The target is a TNase-like domain-containing protein from Bacteroidota, or possibly one domain of it. The site is made largely of loops and short stretches of strand, and the binder is a 121-residue nanobody.

Target sequence: MQTKANKQILVRPHYEIVKVVDGDGLIVKNIFTNKEEEIRLLGIDAPELKICKKLKNDERELHLPSEFLIELGYRSFNFLKKKAKPKTNITIIQEVKNQQDRFGRTLAYIILPNGKTLNKILIQKGYAKPYNKVYCDELSLYQKLNLKAKRKKKGLYLTTDIF

Starting nanobody: QVQLQESGGGVVGPGGSLRLACAFSGRDFSNYAMAWFRQTPGEERDFVAAIDWNGNLTSYGDFVEGRFTITRDNAKNTVNLQMNFLKPEDTADYYCAAKNVRNGLSTDIYWGQGTQVTVSS

Computed backbone of the complex, before any changes:
């Protein structure tokens, strides 16, 4: 038997979207059990919607006012709501090594009915940036797509070079 | 209307096997994810297994521990649950369920009438 030293994933079908909570988070539920689960989209980061410790750190590090960062966060939130409508059937993909964050949220890629990955769409359209604190299997790809989105002034990059 | 008819329940000794079947009719079976649940009197339904519309993705309740296998045959409009190494704890009414997963939006779940499985010590 050939043993592969490969990345391992968990494929969890039969979920649907309940609601979007911010620019990189959603509530989903299993379509059979109705058990709800909070998803933090793996590999991406969107601006915050409210004053919090992370927003204050972003304000200092990016040299952008909190009000502007919150406005950017609402643009990301509204875009995600359009792409992730309630009751949309989805499949959750997790990396075995990256199953939950420190808050207990599920770290995952979300596969839409058309086969596209929601996380990737947000990067490509300029509504999220690659997340720099945790390595994930898609990081290199998201970094390349982010550079392209930035050069093309997609999404949030239309009004800022950085977020 | 979707109609579901279970069969294959019965009485078996511990360690034995049973194969449940669920016949699907009334709609295009290839649009539906299928599932098995079980229920004992006075308890909530427990999720047993699910299989996607094309048969490629399956999931199982934790208590299954590799003992059960869900399959489907889209040519015959059936879903099966192969149950091996049965334990007295597996005694329950087993229900087939169907949910359309190909229209993009979630719909109501259709339920069968159930088939009794009894594992006697």
């Amino acid at each position: 038997m050939q043993t592969k030293a490969n990345k391992q994933i968990l494929v969890r079908p039969h979920y649907e979207i309940v609601k979007v909570v911010d620019g990189d988070g959603l509530i989903v539920k299993n379509i059979f059990t109705n058990k709800e689960e909070e998803i933090r989209l793996l590999g991406i980061d969107a601006p915050e919607l409210k004053i919090c410790k992370k927003l204050k750190n972003d304000e200092r590090e990016l040299h952008l006012p909190s009000e502007f960062l919150i406005e950017l966060g609402y643009r990301s939130f509204n875009f995600l709501k359009k792409k992730a409508k309630p009751k949309t059937n989805i499949t959750i993909i997790q990396e075995v090594k990256n199953q939950q964050d420190r808050f207990g949220r599920t770290l995952a890629y979300i596969i839409l009915p058309n086969g596209k990955t929601l996380n990737k769409i947000l990067i490509q359209k300029g509504y999220a940036k690659p997340y720099n604190k945790v390595y994930c299997d898609e990081l290199s790809l998201y970094q390349k797509l982010n550079l392209k989105a930035k050069r093309k002034k997609k999404g949030l990059y239309l009004t800022t070079d950085i977020f | 209307q979707v109609q579901l008819q279970e069969s294959g329940g019965g009485v078996v000794g511990p360690g034995g096997s049973l194969r449940l079947a669920c016949a699907f009719s009334g709609r295009d079976f290839s649009n539906y994810a299928m599932a098995w649940f079980r229920q004992t009197p006075g308890e909530e339904r427990d999720f047993v297994a699910a299989i996607d519309w094309n048969g490629n993705l399956t999931s199982y309740g934790d208590f299954v521990e590799g003992r059960f296998t869900i399959t489907r045959d889209n040519a015959k409009n059936t879903v099966n649950l192969q149950m091996n190494f049965l334990k007295p704890e597996d005694t329950a009414d087993y229900y087939c369920a169907a949910k359309n997963v190909r229209n993009g939006l979630s719909t109501d779940i259709y339920w069968g009438q159930g088939t009794q499985v009894t594992v006697s010590s």

Residues are numbered sequentially along each chain, not by an antibody scheme. At the start, the nanobody's Ala33, Ala35, Phe37, Ala50 and Lys99 surround the target's Phe32, and Lys99 also forms a salt bridge with the target's Glu16. CDR2 lies against the target's Val11, Pro13 and His14, while CDR3 makes backbone hydrogen bonds with its Lys87 and Asn89.

All structures and binding outcomes here are computed, and none has been measured. Each candidate is built on the running best and compared with it.

## Aspartate at 57

After L57D, is the nanobody predicted to bind more or less avidly? Much less avidly, it seems. Leu57, in CDR2, rests against the target's Val11 and Pro13, and the aspartate version cannot be placed reliably. A charged group probably gives up water at a cost that these nonpolar neighbours cannot repay.

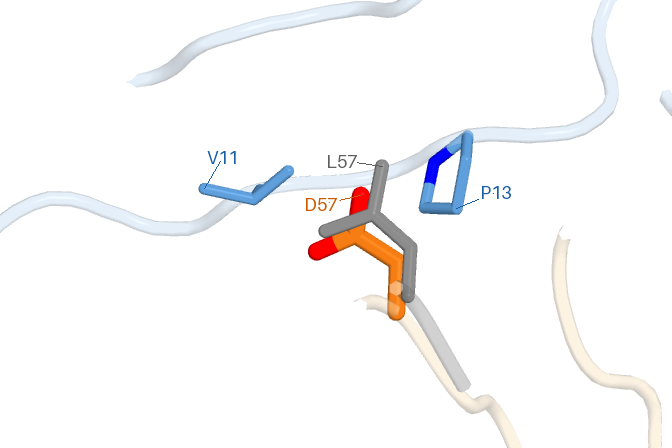
L57D beside the target's Val11 and Pro13, with the old side chain gray, the new one orange and target residues blue. Dashes in these pictures mark polar contacts in a single prediction; a bond that most other predictions lack is treated as absent in the text.

## Phenylalanine at 106

Does the S106F variant outperform the running best at binding? No, it is predicted to underperform. Ser106, in CDR3, hydrogen-bonds to the target's Glu16 and pairs backbone to backbone with its Lys87. The variant's position is uncertain, but phenylalanine lacks the hydroxyl and may be too bulky here.

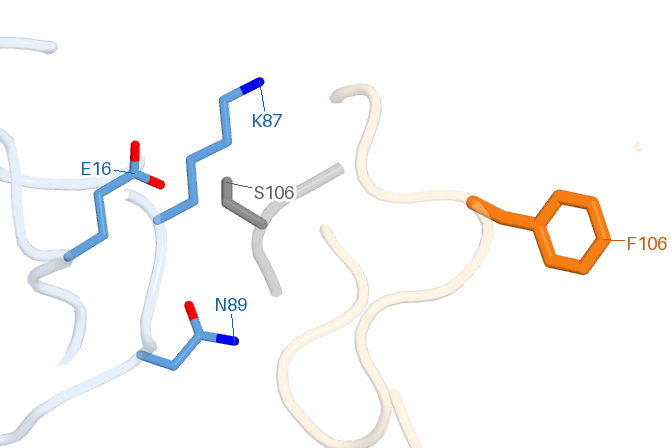
S106F laid onto the earlier design's pose, near the target's Glu16, Lys87 and Asn89.

## Phenylalanine at 50

Would you rate A50F as positive, negative or null for predicted affinity? Strongly negative, most likely. Ala50, in CDR2, helps cradle the target's Phe32, and no dependable arrangement emerges once it is enlarged. The new ring plausibly takes up space that the target's own ring needs.

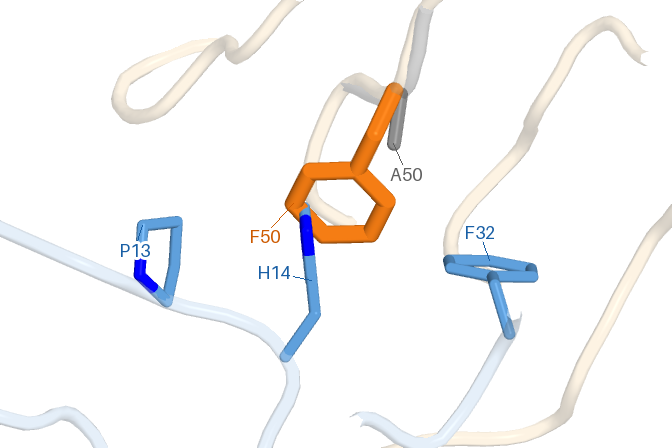
A50F laid onto the earlier design's pose, near the target's Pro13, His14 and Phe32.

## Proline at 104

Does G104P strengthen or weaken the modelled complex? It weakens it. Gly104, in CDR3, shares a backbone hydrogen bond with the target's Asn89, whereas the proline variant has no clear placement. Proline has no amide hydrogen and restricts the backbone, either of which could upset that pairing.

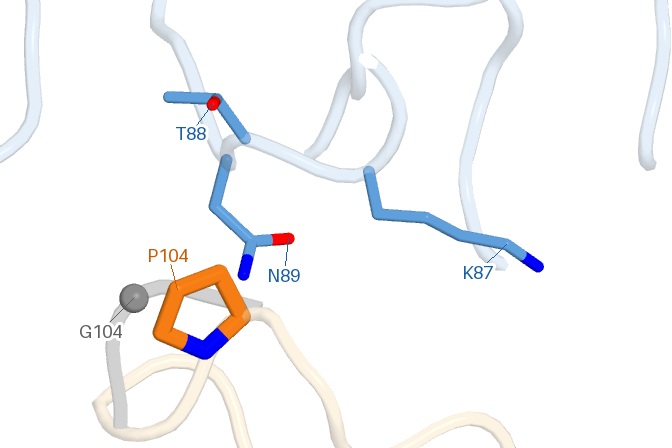
G104P with the target's Lys87, Thr88 and Asn89.

## Tryptophan at 100

With N100W, should we expect more or less avid binding? Apparently neither, as predicted binding is about the same. Asn100, in CDR3, only grazes the target's Asn89, and tryptophan finds no lasting partner. Elsewhere, the nanobody's Val101 settles against Asn89 while its Lys99 loses the salt bridge to Glu16. These shifts may cancel or simply matter little, and the starting design remains the running best.

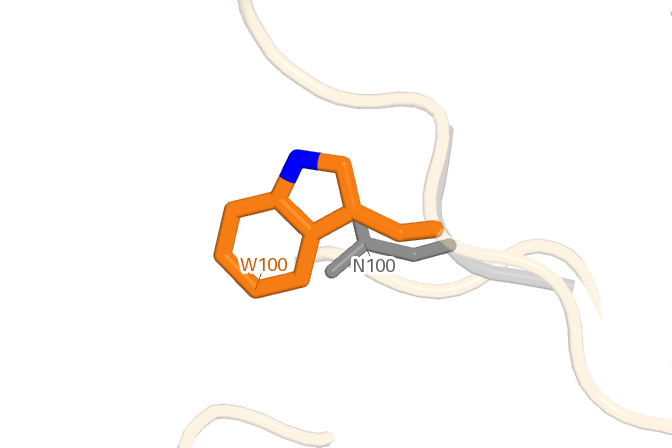
N100W, with no target residue close enough to be drawn.

## Valine at 57

Does L57V beat the running best at binding? No, the prediction puts it behind, and its placement is doubtful. Valine keeps the nonpolar character but is shorter than leucine and branches nearer the backbone. It may fail to reach the target's Val11 and Pro13, so being hydrophobic does not seem sufficient.

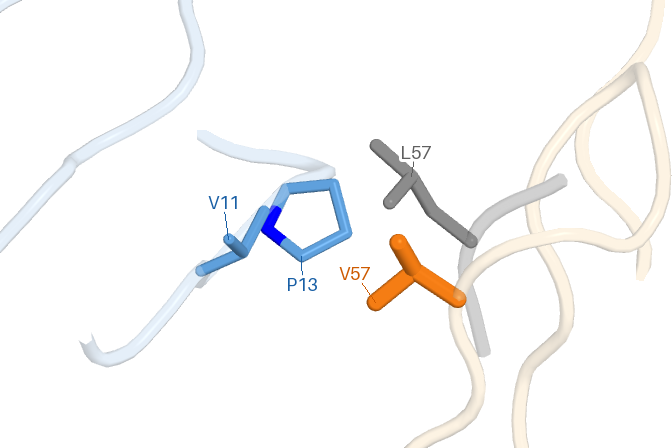
L57V with the target's Val11 and Pro13.

## Glutamate at 52, asparagine at 104

Are D52E and G104N together positive, negative or null for affinity? Negative, by the prediction. The nanobody's Asp52 touches and hydrogen-bonds to the target's His14, and its Gly104 pairs with Asn89. The longer glutamate could sit poorly, or asparagine could disturb CDR3. With two mutations and no trustworthy model of the complex, neither can be singled out.

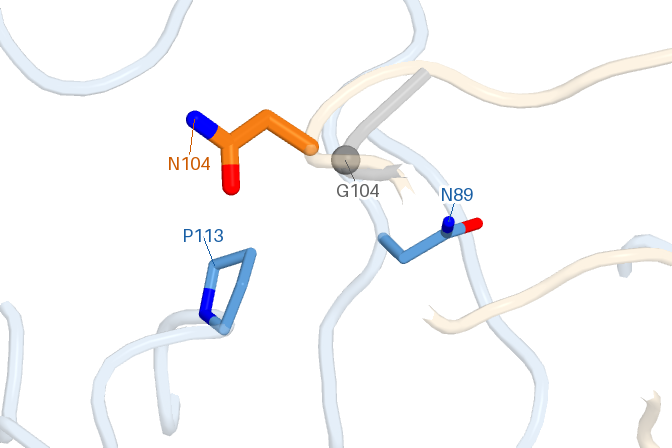
G104N with the target's Asn89 and Pro113.

## Tyrosine at 104

Is G104Y expected to strengthen or weaken the complex? It strengthens it in the model. Tyrosine keeps glycine's backbone bond to the target's Asn89 and adds contact with its Thr88 and Pro113. The nanobody's Asn103 also gains a backbone hydrogen bond to Asn89. Aromatic rings sit well against proline, so the gain probably comes from covering new surface while preserving the pairing. This candidate becomes the running best.

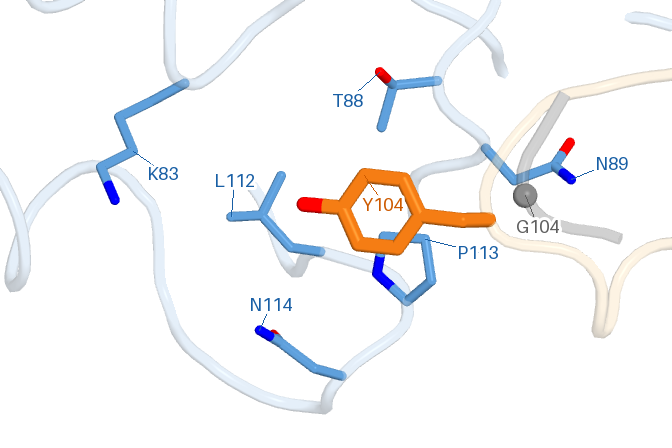
G104Y among the target's Lys83, Thr88, Asn89, Leu112, Pro113 and Asn114.

## Leucine at 51, glycine at 52

After I51L and D52G, does the nanobody bind more or less avidly? Far less avidly, the calculation suggests. In CDR2, Ile51 just brushes the target's His14, while Asp52 lies against it and hydrogen-bonds to it. The double mutant cannot be positioned with confidence. Glycine removes a side chain and may loosen the loop, but the leucine could also contribute.

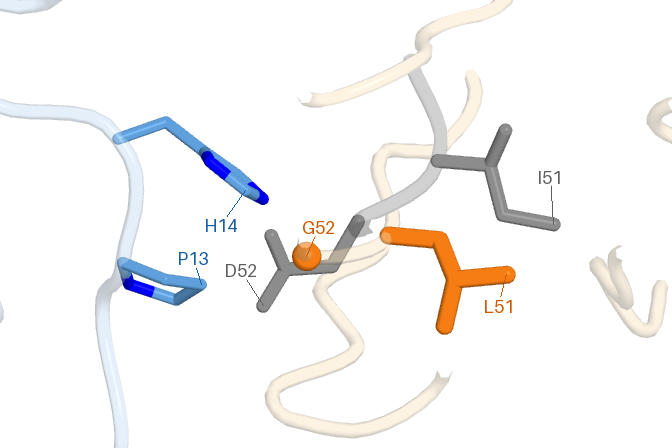
I51L and D52G with the target's Pro13 and His14.

## Lysine at 106

Can the S106K variant outperform the running best? No, its predicted binding is far poorer. Lysine might seem a natural partner for the target's Glu16, yet no reliable complex appears to replace serine's bonds with Glu16 and Lys87. As with phenylalanine, size is a likely obstacle, and the target's nearby Lys87 may also repel the added charge.

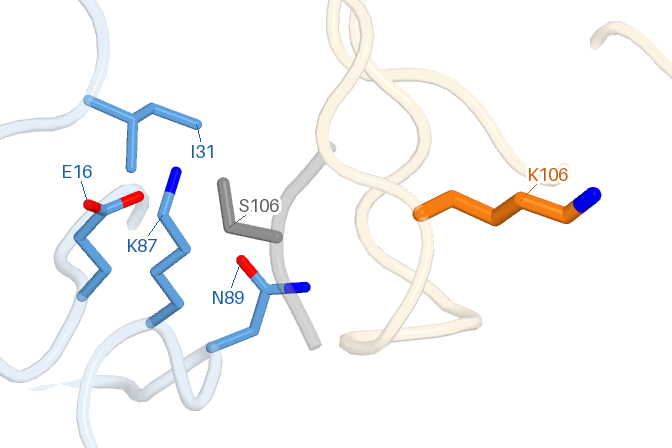
S106K laid onto the earlier design's pose, near the target's Glu16, Ile31, Lys87 and Asn89.

## Tyrosine at 57

How would you rate L57Y for predicted affinity: positive, negative or null? Strongly negative, most likely. Leucine's contact with the target's Val11 and Pro13 gives way to an uncertain placement. A larger, stiffer side chain may be hard to accommodate in this particular design, though the contacts do not reveal why.

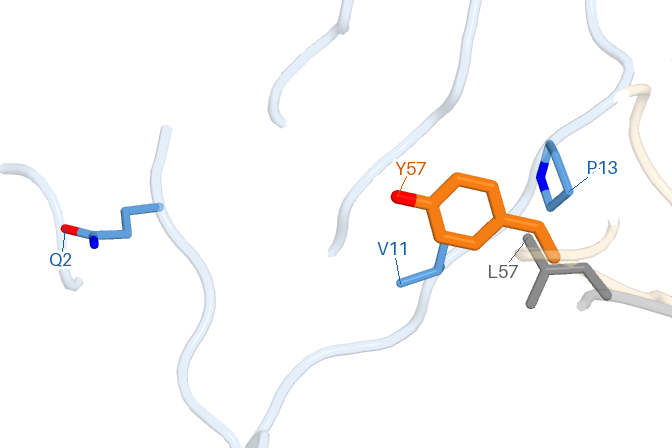
L57Y with the target's Gln2, Val11 and Pro13.

## Phenylalanine at 50, tyrosine at 106

Do A50F and S106Y strengthen or weaken the modelled complex? They weaken it greatly, leaving no well-defined arrangement. Rings replace the alanine beside the target's Phe32 and the serine bonded to its Glu16. Bulkier residues have already fared poorly at each position alone, so crowding is plausible, although the loss cannot be divided between them.

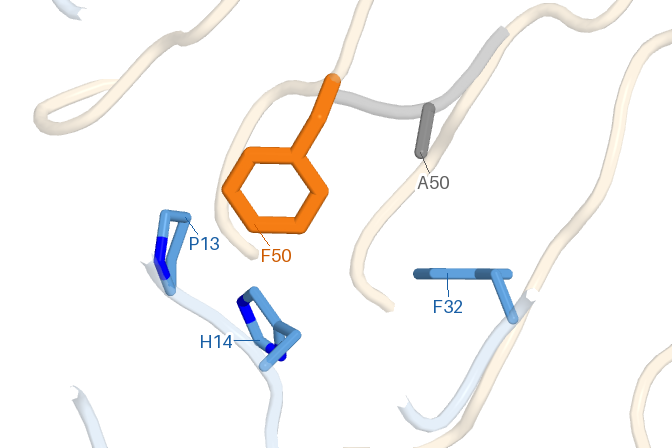
A50F with the target's Pro13, His14 and Phe32.

## Proline at 101

Does V101P make predicted binding more or less avid? Much less avid. Val101, in CDR3, only skims the target's His14, Ile31 and Asn89, so lost contact hardly explains the result. The variant's placement is unresolved, and one possibility is that proline bends the loop away from the shape that pairs with the target.

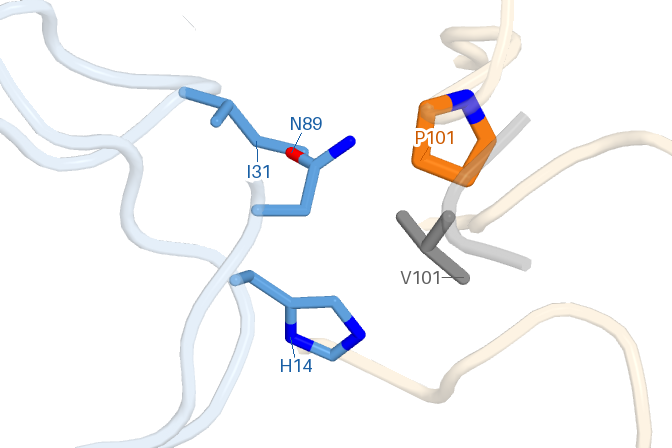
V101P with the target's His14, Ile31 and Asn89.

## Valine at 52, tyrosine at 58

Does the variant with D52V and T58Y bind better than the running best? No, it is predicted to fall far short, and cannot be placed securely. Valine's side chain cannot reproduce Asp52's hydrogen bond to the target's His14, while Thr58, also in CDR2, has no consistent contact to lose. Suspicion falls on position 52, but it is never changed alone.

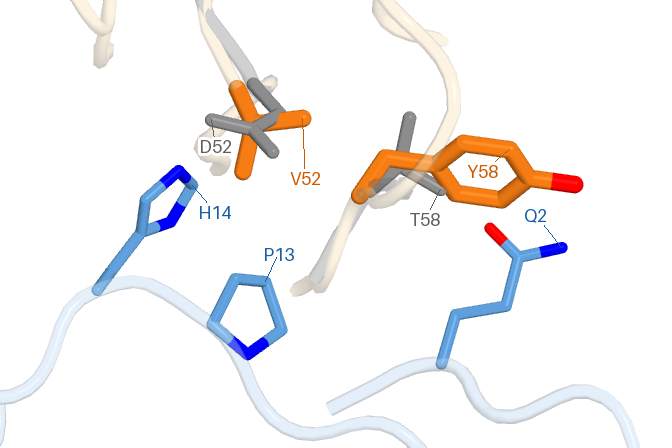
D52V and T58Y laid onto the earlier design's pose, near the target's Gln2, Pro13 and His14.

## Glycine at 103

Is N103G positive, negative or null for computed affinity? Positive, most likely. Asparagine and glycine both make a backbone hydrogen bond to the target's Asn89, so the contacts do not explain the gain. Glycine may let CDR3 turn with less strain. The running best now carries N103G and G104Y.

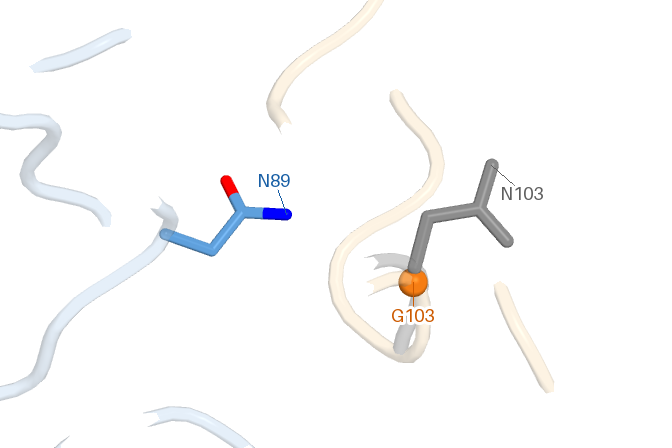
N103G with the target's Asn89.

## Tyrosine at 101, histidine at 104

Do V101Y and Y104H strengthen or weaken the complex? They are predicted to weaken it greatly. Tyr101 presses against the target's His14, Ile31 and Asn89, which valine only skims, and hydrogen-bonds to the backbone of its His14, Tyr15 and Ile90. Meanwhile, His104 keeps the target's Asn89 and Pro113 but loses Thr88, and the nanobody's Ala33 parts from His14. Added contacts evidently need not mean a better overall fit.

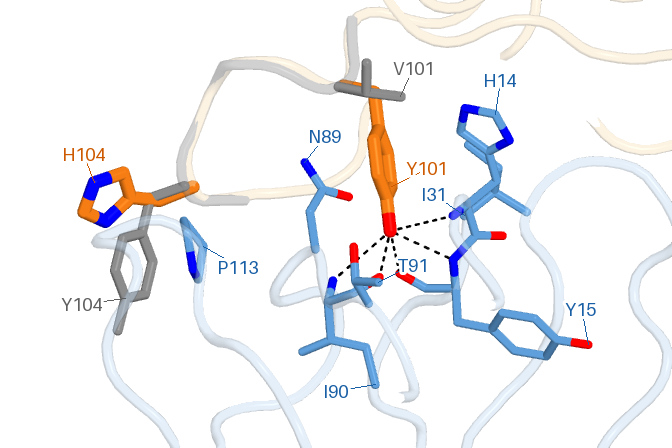
V101Y and Y104H among the target's His14, Tyr15, Ile31, Asn89, Ile90, Thr91 and Pro113.

## Histidine at 104

With Y104H alone, is binding more or less avid? Less avid, according to the prediction. Histidine retains the backbone bond to the target's Asn89 and the contact with Pro113, but no longer reaches Thr88. Its smaller, more polar ring probably covers this patch less well. The drop is milder than in the previous candidate, which suggests that V101Y carries a cost of its own there.

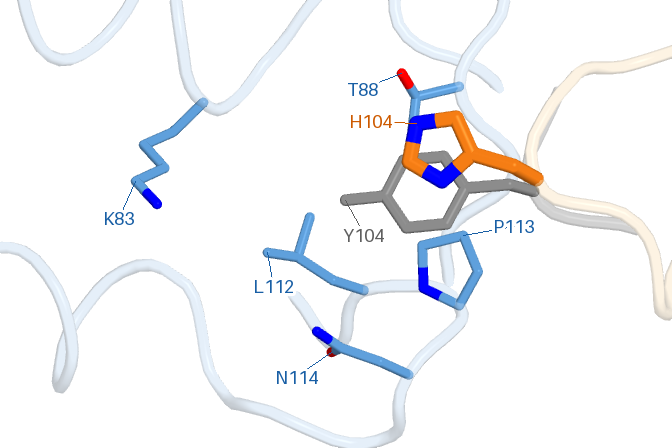
Y104H among the target's Lys83, Thr88, Leu112, Pro113 and Asn114.

## Tyrosine at 57, tryptophan at 105

Does the variant with L57Y and L105W outperform the running best at binding? Yes, and by a wide predicted margin. In CDR3, Trp105 keeps leucine's backbone bond to the target's Asn89 and adds contact with its Lys85, Lys87 and Thr88, where a broad ring can lie along lysine's hydrocarbon chain. Tyr57 touches the target's Pro13 and His14, whereas leucine in the running best touches only Pro13. The nanobody's Lys99 loses its salt bridge to Glu16.

Because L57Y alone does badly in an earlier design, it is tempting to credit tryptophan. However, L105W is never tried alone and the background has changed, so the gain belongs to the pair. Both mutations are kept.

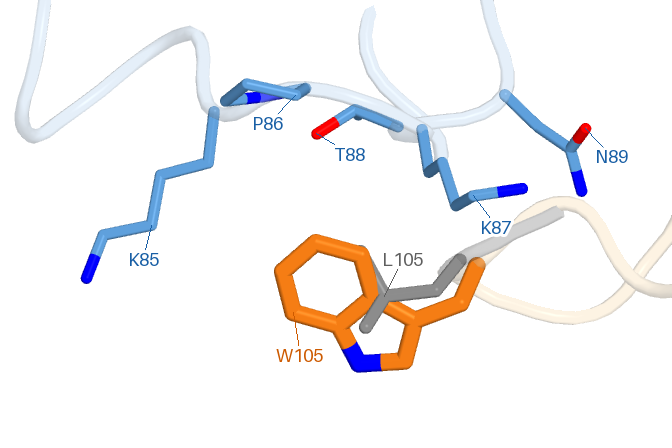
L105W with the target's Lys85, Pro86, Lys87, Thr88 and Asn89.

## What the target asks of a binder

The best design overall carries L57Y, N103G, G104Y and L105W. It is predicted to bind far better than the start, and its interface is modelled with confidence.

Final nanobody: QVQLQESGGGVVGPGGSLRLACAFSGRDFSNYAMAWFRQTPGEERDFVAAIDWNGNYTSYGDFVEGRFTITRDNAKNTVNLQMNFLKPEDTADYYCAAKNVRGYWSTDIYWGQGTQVTVSS

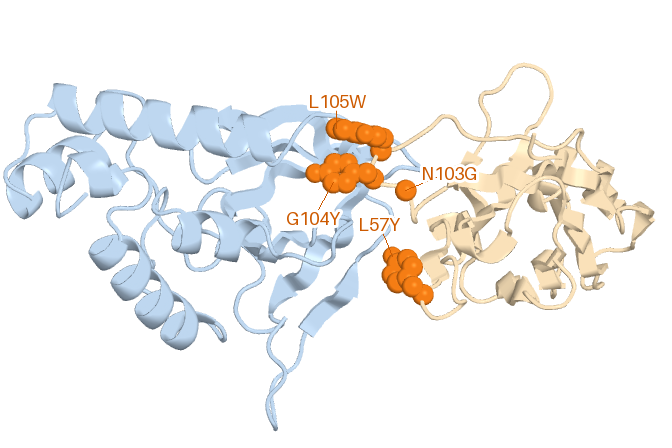
The final complex, with the target pale blue, the nanobody pale orange and side chains that differ from the start as orange spheres.

The predictions favor leaving room for the target's Phe32, in a pocket lined by the nanobody's Ala33, Ala35, Phe37, Phe47, Ala50 and Lys99, with position 50 kept small. They also favor a CDR3 whose backbone, from 103 to 106, bonds to the target's Asn89 and Lys87. The best version has glycine at 103, tyrosine at 104 against the target's Thr88 and Pro113, tryptophan at 105 along its Lys85 and Lys87, and a small serine at 106 bonded to its Glu16. The Lys99 salt bridge appears dispensable.

In CDR2, the predictions support keeping Asp52 beside the target's His14, though the evidence comes only from paired mutations. Position 57 seems to need a sizeable, largely nonpolar side chain against the target's Pro13, with tyrosine succeeding only in the final combination. They argue against aspartate or valine at 57, bulk at 50 or 106, proline at 101 or 104, and probably tyrosine at 101.